Q: The target is a DUF2158 domain-containing protein from Burkholderiales, or possibly one domain of it: MKFEKLKPGMTVYSVGRHKMGNTTMSTVAVWPVRIVEVDSEQRRCMASWNCNKPRLFFERDVSGWREKEPMLVSSGLGRRLATREEQKAARAAVGVA

The starting design is an 84-residue helical minibinder: SKKKLFEIFFEFFESAFGAMEAREGRRKMARFFRRQKRRGVDSPEAFARALREFIREARKNEISEQLIRNIIREFLEFVRRALQ

This is the structural model for those sequences.
Amino acid sequence: MKFEKLKPGMTVYSVGRHKMGNTTMSTVAVWPVRIVEVDSEQRRCMASWNCNKPRLFFERDVSGWREKEPMLVSSGLGRRLATREEQKAARAAVGVA
Amino acid sequence: SKKKLFEIFFEFFESAFGAMEAREGRRKMARFFRRQKRRGVDSPEAFARALREFIREARKNEISEQLIRNIIREFLEFVRRALQ
Repeated sequence: MKFEKLKPGMTVYSVGRHKMGNTTMSTVAVWPVRIVEVDSEQRRCMASWNCNKPRLFFERDVSGWREKEPMLVSSGLGRRLATREEQKAARAAVGVA
Repeated sequence: SKKKLFEIFFEFFESAFGAMEAREGRRKMARFFRRQKRRGVDSPEAFARALREFIREARKNEISEQLIRNIIREFLEFVRRALQ
């Protein structure tokens, strides 16, 4: 996401992969990032990454974050990012209920 | 085997925790995880005990309550998928 969109108190989302135990397989995970402070002059922020103690992040880190929580779907024993069509279908189902 | 299954479950728990607590959390909990591997986590009862001990040790190391809940949730979702 663009650095200029960060605001204190905002929650954004880091997307990554982690190993599934001691295997070579991995799964997609989504980690919430709560913005605590923003330093626009230095283009850095203090944030709680996945409920950890707040620490310093730089614009390069922010560029990989997402403003909206991505949807994950099952993929074997792990999970993957949902496609746009899967997201649209899920939103339509909630709206119909 | 069931023994292997619970070992796989605990290995997943450890790797998911490491991803959620990055380097700092792994160092704080390293002795705990080594101890559990030495004892073996190879039954439902052993896993339940290891989980209770994880929560207690994590609190001692000032790991947040929300992070503790998040790792347990991620693990339970993995178990559900594995048992389908």

What does the site look like?

A: On the target, strands supply His18, Lys19, Trp31, Trp49, Ser74, Gly78 and Arg79. Loops add Met20 to Thr23, Met25, Asn50 to Lys53, and Leu77. All structures and binding changes here are computed by a model, not measured.

Q: What does E11H/S15D do, in the binder's first helix?

A: The starting design has no reliable placement on the target, so Glu11 and Ser15 have no known partners. Predicted affinity decreases. The variant is also unplaced, leaving no contacts to explain why.

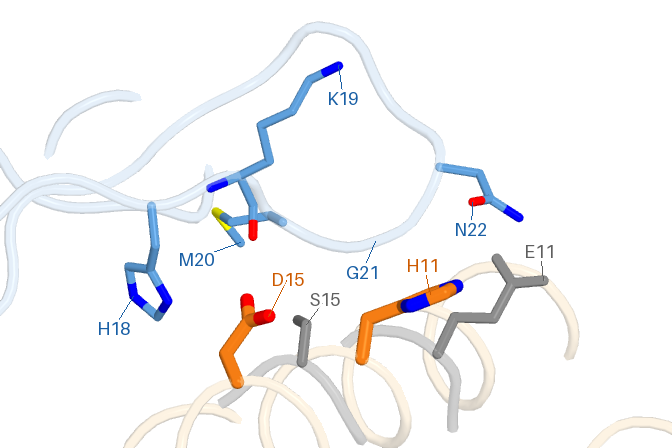
S15D and E11H near target His18 to Asn22, with old side chains gray, new ones orange and target residues blue. Throughout, dashed lines are the polar contacts of just the one model drawn; a bond that most other predictions lack is treated as absent in the text.

Q: And S15Y/E21Q, which also changes a loop residue with no assigned partner?

A: Predicted affinity is lower than at the start. An aromatic ring and a neutral amide bring no defined binding mode.

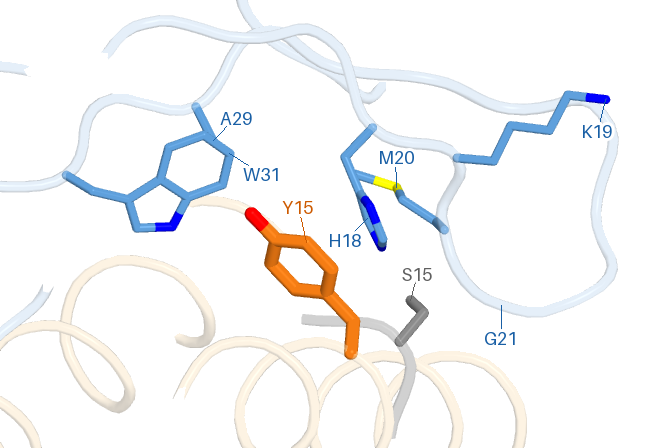
S15Y with target His18 to Gly21, Ala29 and Trp31.

Q: A16N/Q66Y/L67V edits helices 1 and 4, again without known contacts. What happens?

A: The predicted effect is negative. Docking stays uncertain, so the cause is unclear.

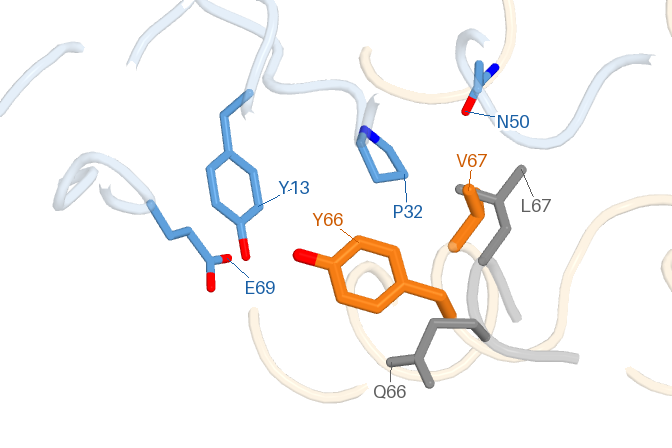
Q66Y and L67V with target Tyr13, Pro32, Asn50 and Glu69, the old binder laid onto the new pose.

Q: What about F12L/A16I/L67V, all hydrophobic swaps in the same unplaced design?

A: Predicted affinity falls, still without a trustworthy interface. Valine and isoleucine suit helices less well than leucine and alanine, which may contribute.

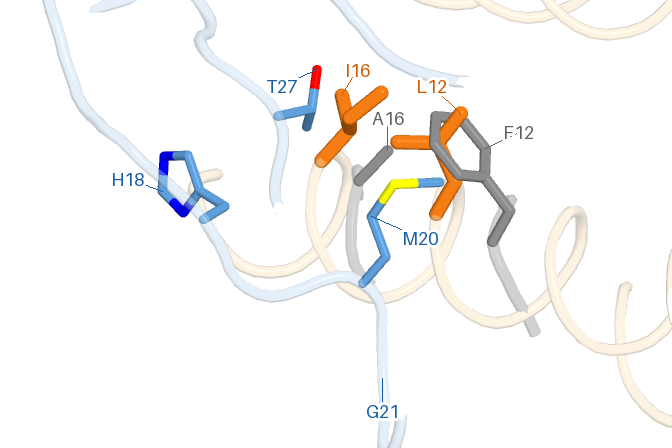
F12L and A16I with target His18, Met20, Gly21 and Thr27.

Q: A16L/E21L replaces an alanine and a glutamate, neither with an established contact. How does it fare?

A: Predicted affinity increases, and this becomes the running best. The binder now has a defined position, with Leu16 grazing target His18 and Leu21 grazing target Trp49 and Asn52. Added nonpolar surface beside these rings may help it settle, though the contacts are light and neither edit is isolated.

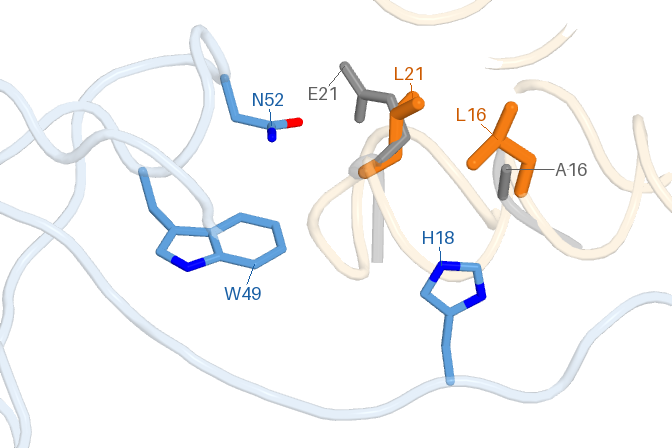
E21L and A16L with target His18, Trp49 and Asn52.

Q: Next is S15P/L67G/A82Q. Ser15 hydrogen-bonds to the backbone of target Lys19 and Gly21, Leu67 rests against target Cys51 and Asn52, and Ala82 skims target Leu77.

A: Predicted affinity is about unchanged, so the running best stays. The binder shifts. Pro15 has no lasting contact, Gly67 makes a backbone hydrogen bond to target Asn50, and Gln82 lies against target Met25 and Leu77. Binder Ile8, Glu11 and Leu16 gain contacts, while binder Ala19 and Met20 lose some. The gains and losses seem to cancel.

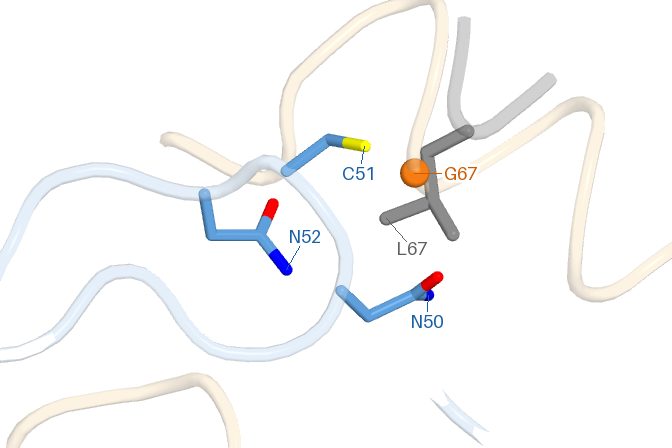
L67G with target Asn50, Cys51 and Asn52.

Q: S15Q/M20L changes that serine along with binder Met20, whose backbone hydrogen-bonds to target Asn50 and Asn52. What follows?

A: Predicted affinity drops sharply, and the binder's placement becomes uncertain. Glutamine may be too long for the serine's spot against the target backbone, or branched leucine may disturb the local fit.

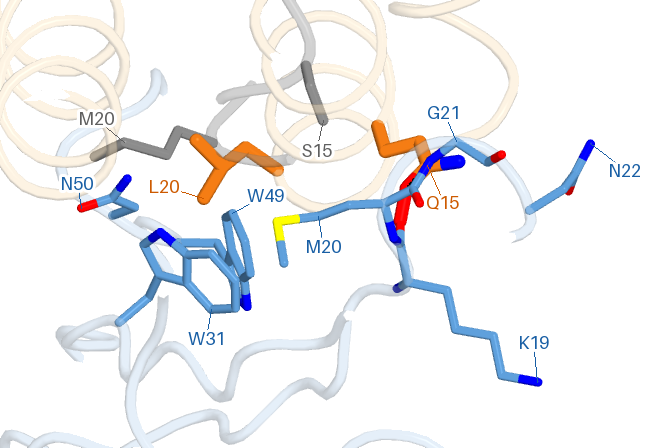
S15Q and M20L with target Lys19 to Asn22, Trp31, Trp49 and Asn50.

Q: What of S64D/R81F? Loop residue Ser64 hydrogen-bonds to the backbone of target Cys51. Arg81, in helix 4, does so with target Leu77, while sitting near the like charge of target Arg79.

A: The predicted effect is strongly negative, with no dependable docking. Both edits remove side-chain hydrogen-bond donors, which may matter more than easing the charge repulsion.

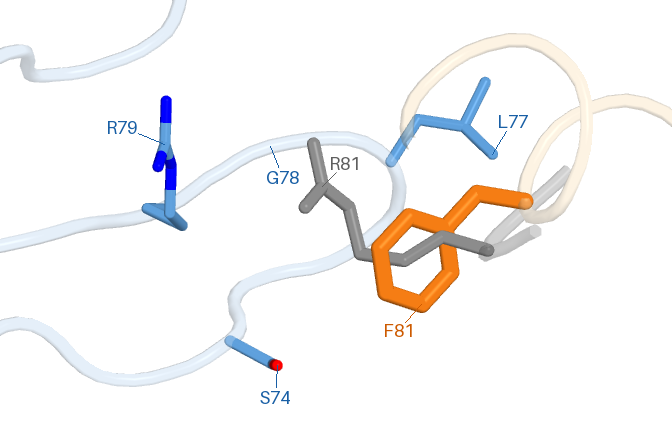
R81F with target Ser74, Leu77, Gly78 and Arg79.

Q: And L16S/S64V, changing the leucine that grazes target His18 and the serine bonded to target Cys51?

A: This is expected to reduce affinity greatly. The defined binding mode disappears. Valine has no hydroxyl for that bond, and serine offers little nonpolar surface, so either edit could be responsible.

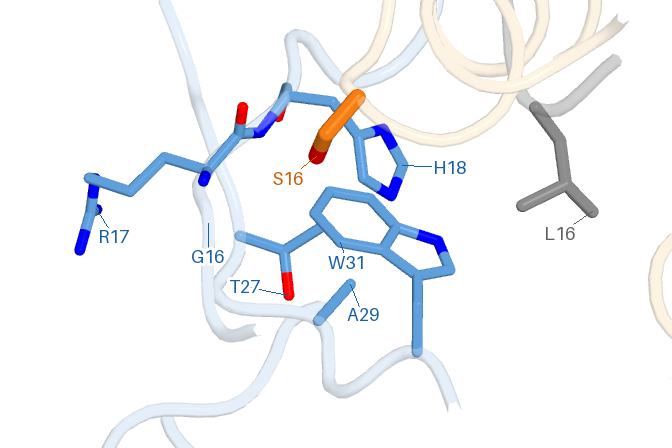
L16S with target Gly16 to His18, Thr27, Ala29 and Trp31, the variant laid onto the earlier design's pose.

Q: L67K/F78L alters two helix 4 residues: Leu67, against target Cys51 and Asn52, and Phe78, against target Met20. What is the result?

A: Predicted affinity is much lower, and the model cannot place the binder. Lysine brings charge to a packing position, while leucine probably covers the methionine less well than an aromatic ring.

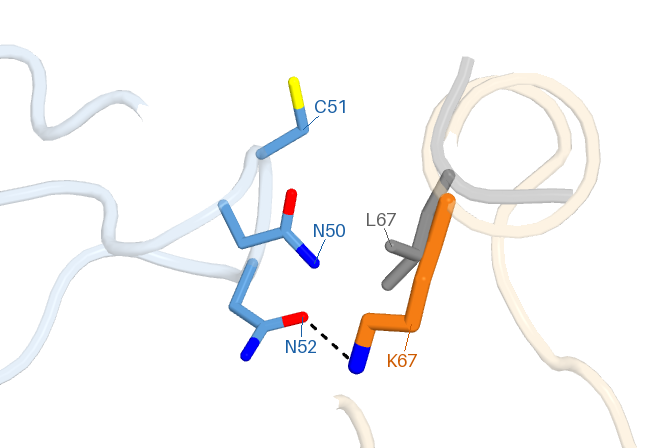
L67K with target Asn50, Cys51 and Asn52.

Q: How about E11D/S15V? Glu11 brushes target Gly21 and Asn22, and Ser15 bonds to the backbone of the same stretch.

A: Predicted affinity falls steeply, leaving no settled interface. Aspartate has less reach and valine lacks the hydroxyl. Since the Pro15 variant holds up in a shifted position, losing that hydroxyl may not be the whole explanation.

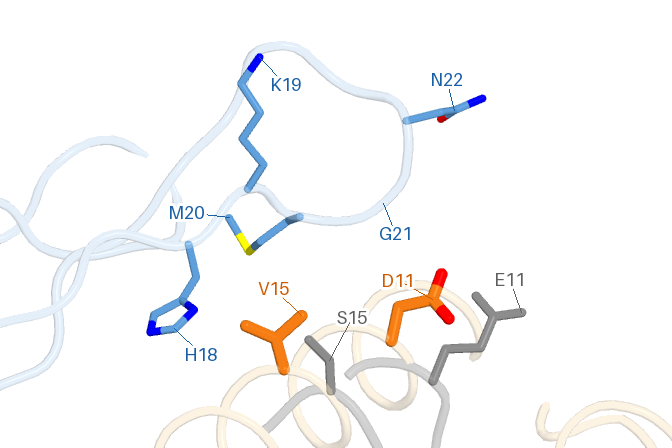
S15V and E11D with target His18 to Asn22.

Q: In M20T/N70L/R81Y, binder Met20 starts out bonded to target Asn50 and Asn52, Asn70 skims target Cys51, and Arg81 bonds to target Leu77. What happens?

A: There is a large decrease in predicted affinity, and docking is again unreliable. Threonine might distort the helix where its backbone meets the target, but the three edits cannot be separated.

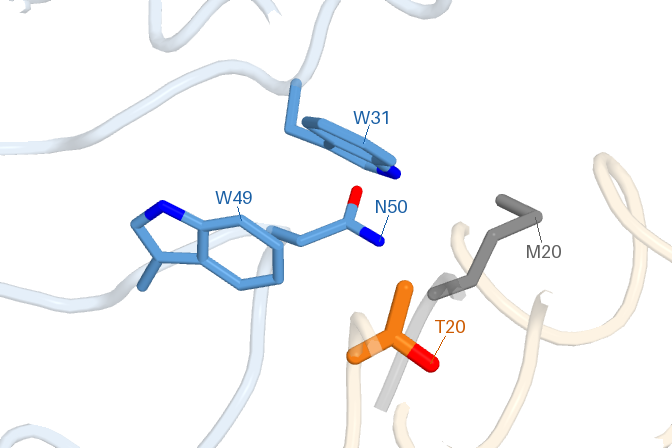
M20T with target Trp31, Trp49 and Asn50.

Q: Consider G18H/A22D. Gly18, in helix 1, has no regular partner. Ala22, in the following loop, lies against target Asn52 and bonds to it through the backbone.

A: Predicted affinity rises substantially, making this the running best. Binder His18 also stays clear of the target, and Asp22 keeps the alanine's contacts. Elsewhere, binder Glu62 forms a salt bridge with target Lys53, although binder Lys28 also approaches that lysine. Replacing glycine may steady the helix, and an acid may suit the nearby positive charge, but the edited residues' contacts don't explain the gain.

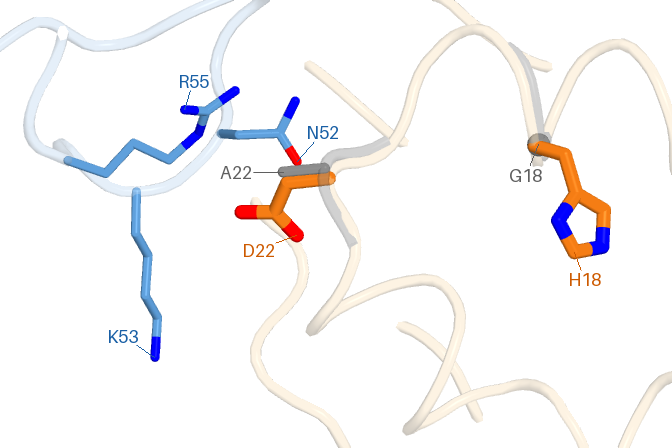
A22D and G18H with target Asn52, Lys53 and Arg55.

Q: D22S/L67R changes that aspartate and Leu67, both of which touch target Asn52. How does it compare?

A: Predicted affinity is far lower, with no credible placement. The variant removes an acid and adds a base near target Lys53, plausibly a poor match in charge.

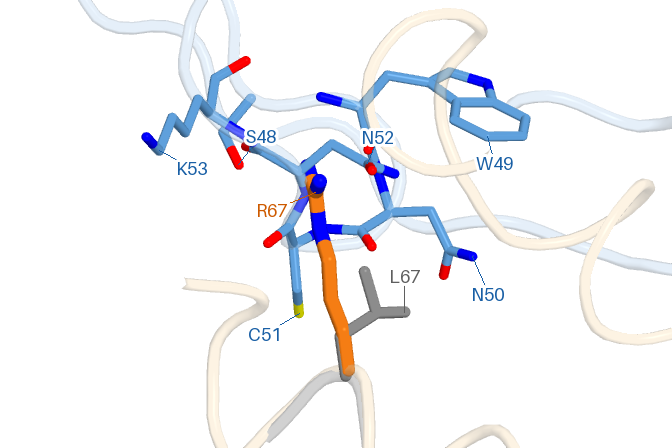
L67R with target Ser48 to Lys53, the variant laid onto the earlier design's pose.

Q: And E11D/L67A? Glu11 now touches and hydrogen-bonds to target Asn22, while Leu67 still covers target Cys51 and Asn52.

A: The predicted effect is negative and large. Asp11 lies against target Gly21 and Asn22 without the hydrogen bond, and Ala67 only brushes target Cys51. Binder Glu62 and Lys28 both lose touch with target Lys53. The shorter side chains seem to give up contacts without the compensation seen in the Gly67 variant.

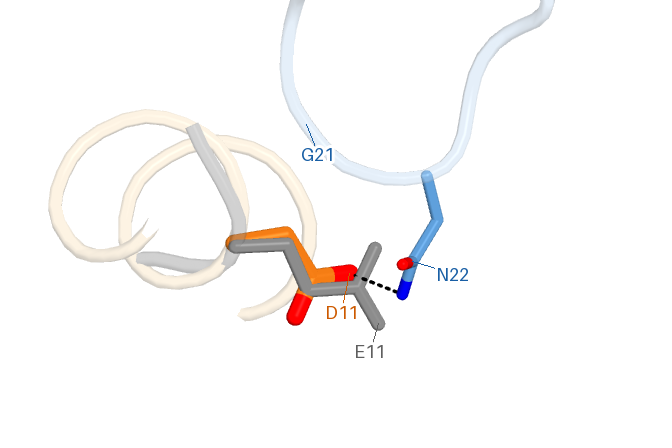
E11D with target Gly21 and Asn22.

Q: What does A19N/F78M do? Ala19 sits against target His18, and Phe78 against target Met20.

A: Predicted affinity decreases markedly. Yet Asn19 keeps its contact and hydrogen-bonds to target His18 and, through the backbone, to target Trp31. Met78 still meets target Met20, and binder Phe12 gains contacts with target Gly21 and Leu77. Binder Glu62 and Lys28 again leave target Lys53. The lost salt bridge or aromatic ring may matter, but the contacts don't clearly account for the drop.

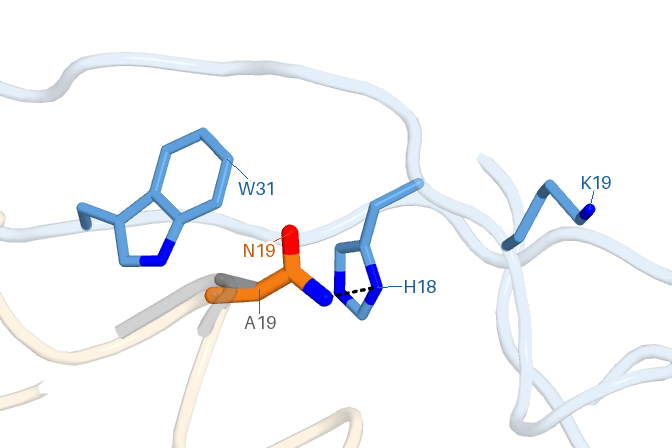
A19N with target His18, Lys19 and Trp31.

Q: F17A/G25S/K60R edits helices 1, 2 and 3, at positions with no persistent target contact. Does anything change?

A: It is expected to enhance affinity, and becomes the running best. Ser25 just reaches target Asn52, while Ala17 and Arg60 stay off the target. Binder Phe12 gains packing with target Gly21 and Thr23, Ser15 settles against target Gly21, and Lys28 no longer crowds target Lys53. The benefit looks indirect, perhaps a better seating of helix 1, and no single edit can be credited.

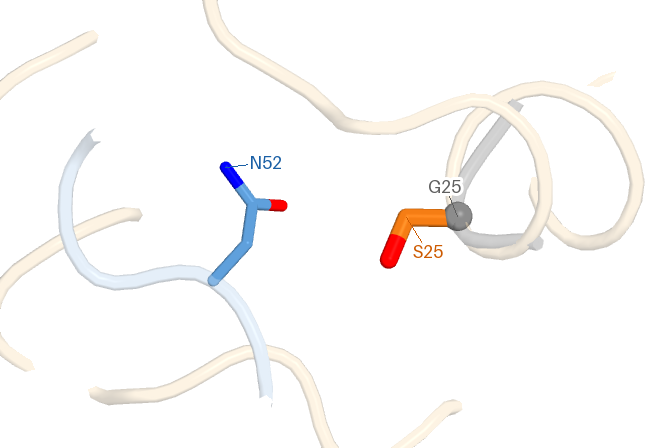
G25S with target Asn52.

Q: What about F12G/R81E? Phe12 spans target Met20, Gly21, Thr23 and Met25. Arg81 bonds to the backbone of target Leu77, close to target Arg79.

A: Predicted affinity falls a long way. Glu81 forms a salt bridge with target Arg79 but gives up the backbone bond. Gly12 merely skims target Gly21, and binder Ala19 loses a backbone hydrogen bond to target Trp31. The new charge pair apparently cannot offset these losses, of which the ring's broad packing may be the greatest.

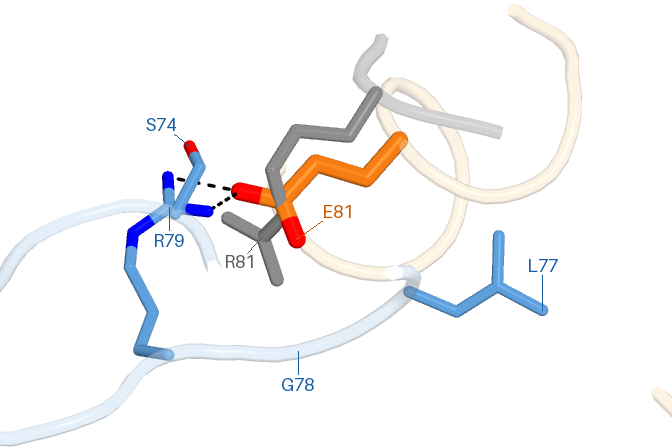
R81E with target Ser74, Leu77, Gly78 and Arg79.

Q: Which design is best overall?

A: The one carrying A16L/E21L, G18H/A22D and F17A/G25S/K60R. Its predicted affinity is far higher than at the start, and its interface is modelled with confidence.

Its sequence is: SKKKLFEIFFEFFESLAHAMLDRESRRKMARFFRRQKRRGVDSPEAFARALREFIREARRNEISEQLIRNIIREFLEFVRRALQ

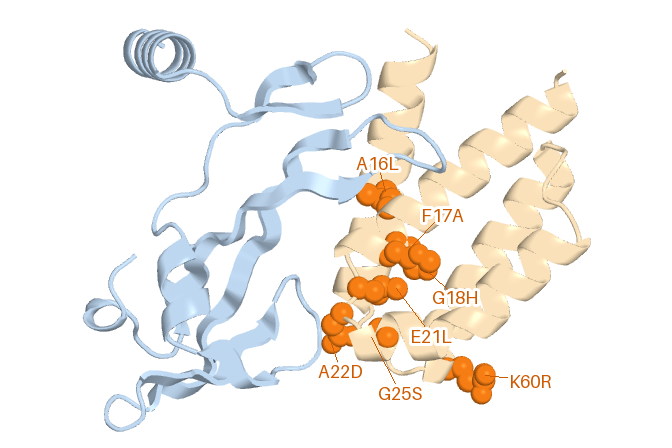
The final complex, with the target pale blue, the binder pale orange and side chains that differ from the start as orange spheres.

Q: So what does this target want from a binder?

A: The predictions favor aromatic rings at binder positions 12 and 78, against the target's Met20 loop, and a small alanine at 19 against target His18. They favor serines at 15 and 64 for hydrogen bonds to the backbone of target Gly21 and Cys51.

Around target Asn50 to Asn52, the preferred arrangement has backbone bonds from binder Met20 and Asp22, with Leu67 providing packing. In helix 4, Glu74 and Glu77 form salt bridges with target Arg79, while Arg81 bonds to the backbone of target Leu77. Leucines at 16 and 21 accompany the first defined binding mode, and replacing the glycines at 18 and 25 accompanies further predicted gains.

The predictions argue against positive charge at 67, shortening Glu11, removing either aromatic ring, and replacing Ser64 or Arg81. A new hydrogen bond or salt bridge is not enough if existing contacts suffer. Because every variant combines edits, these preferences for single positions remain inferences.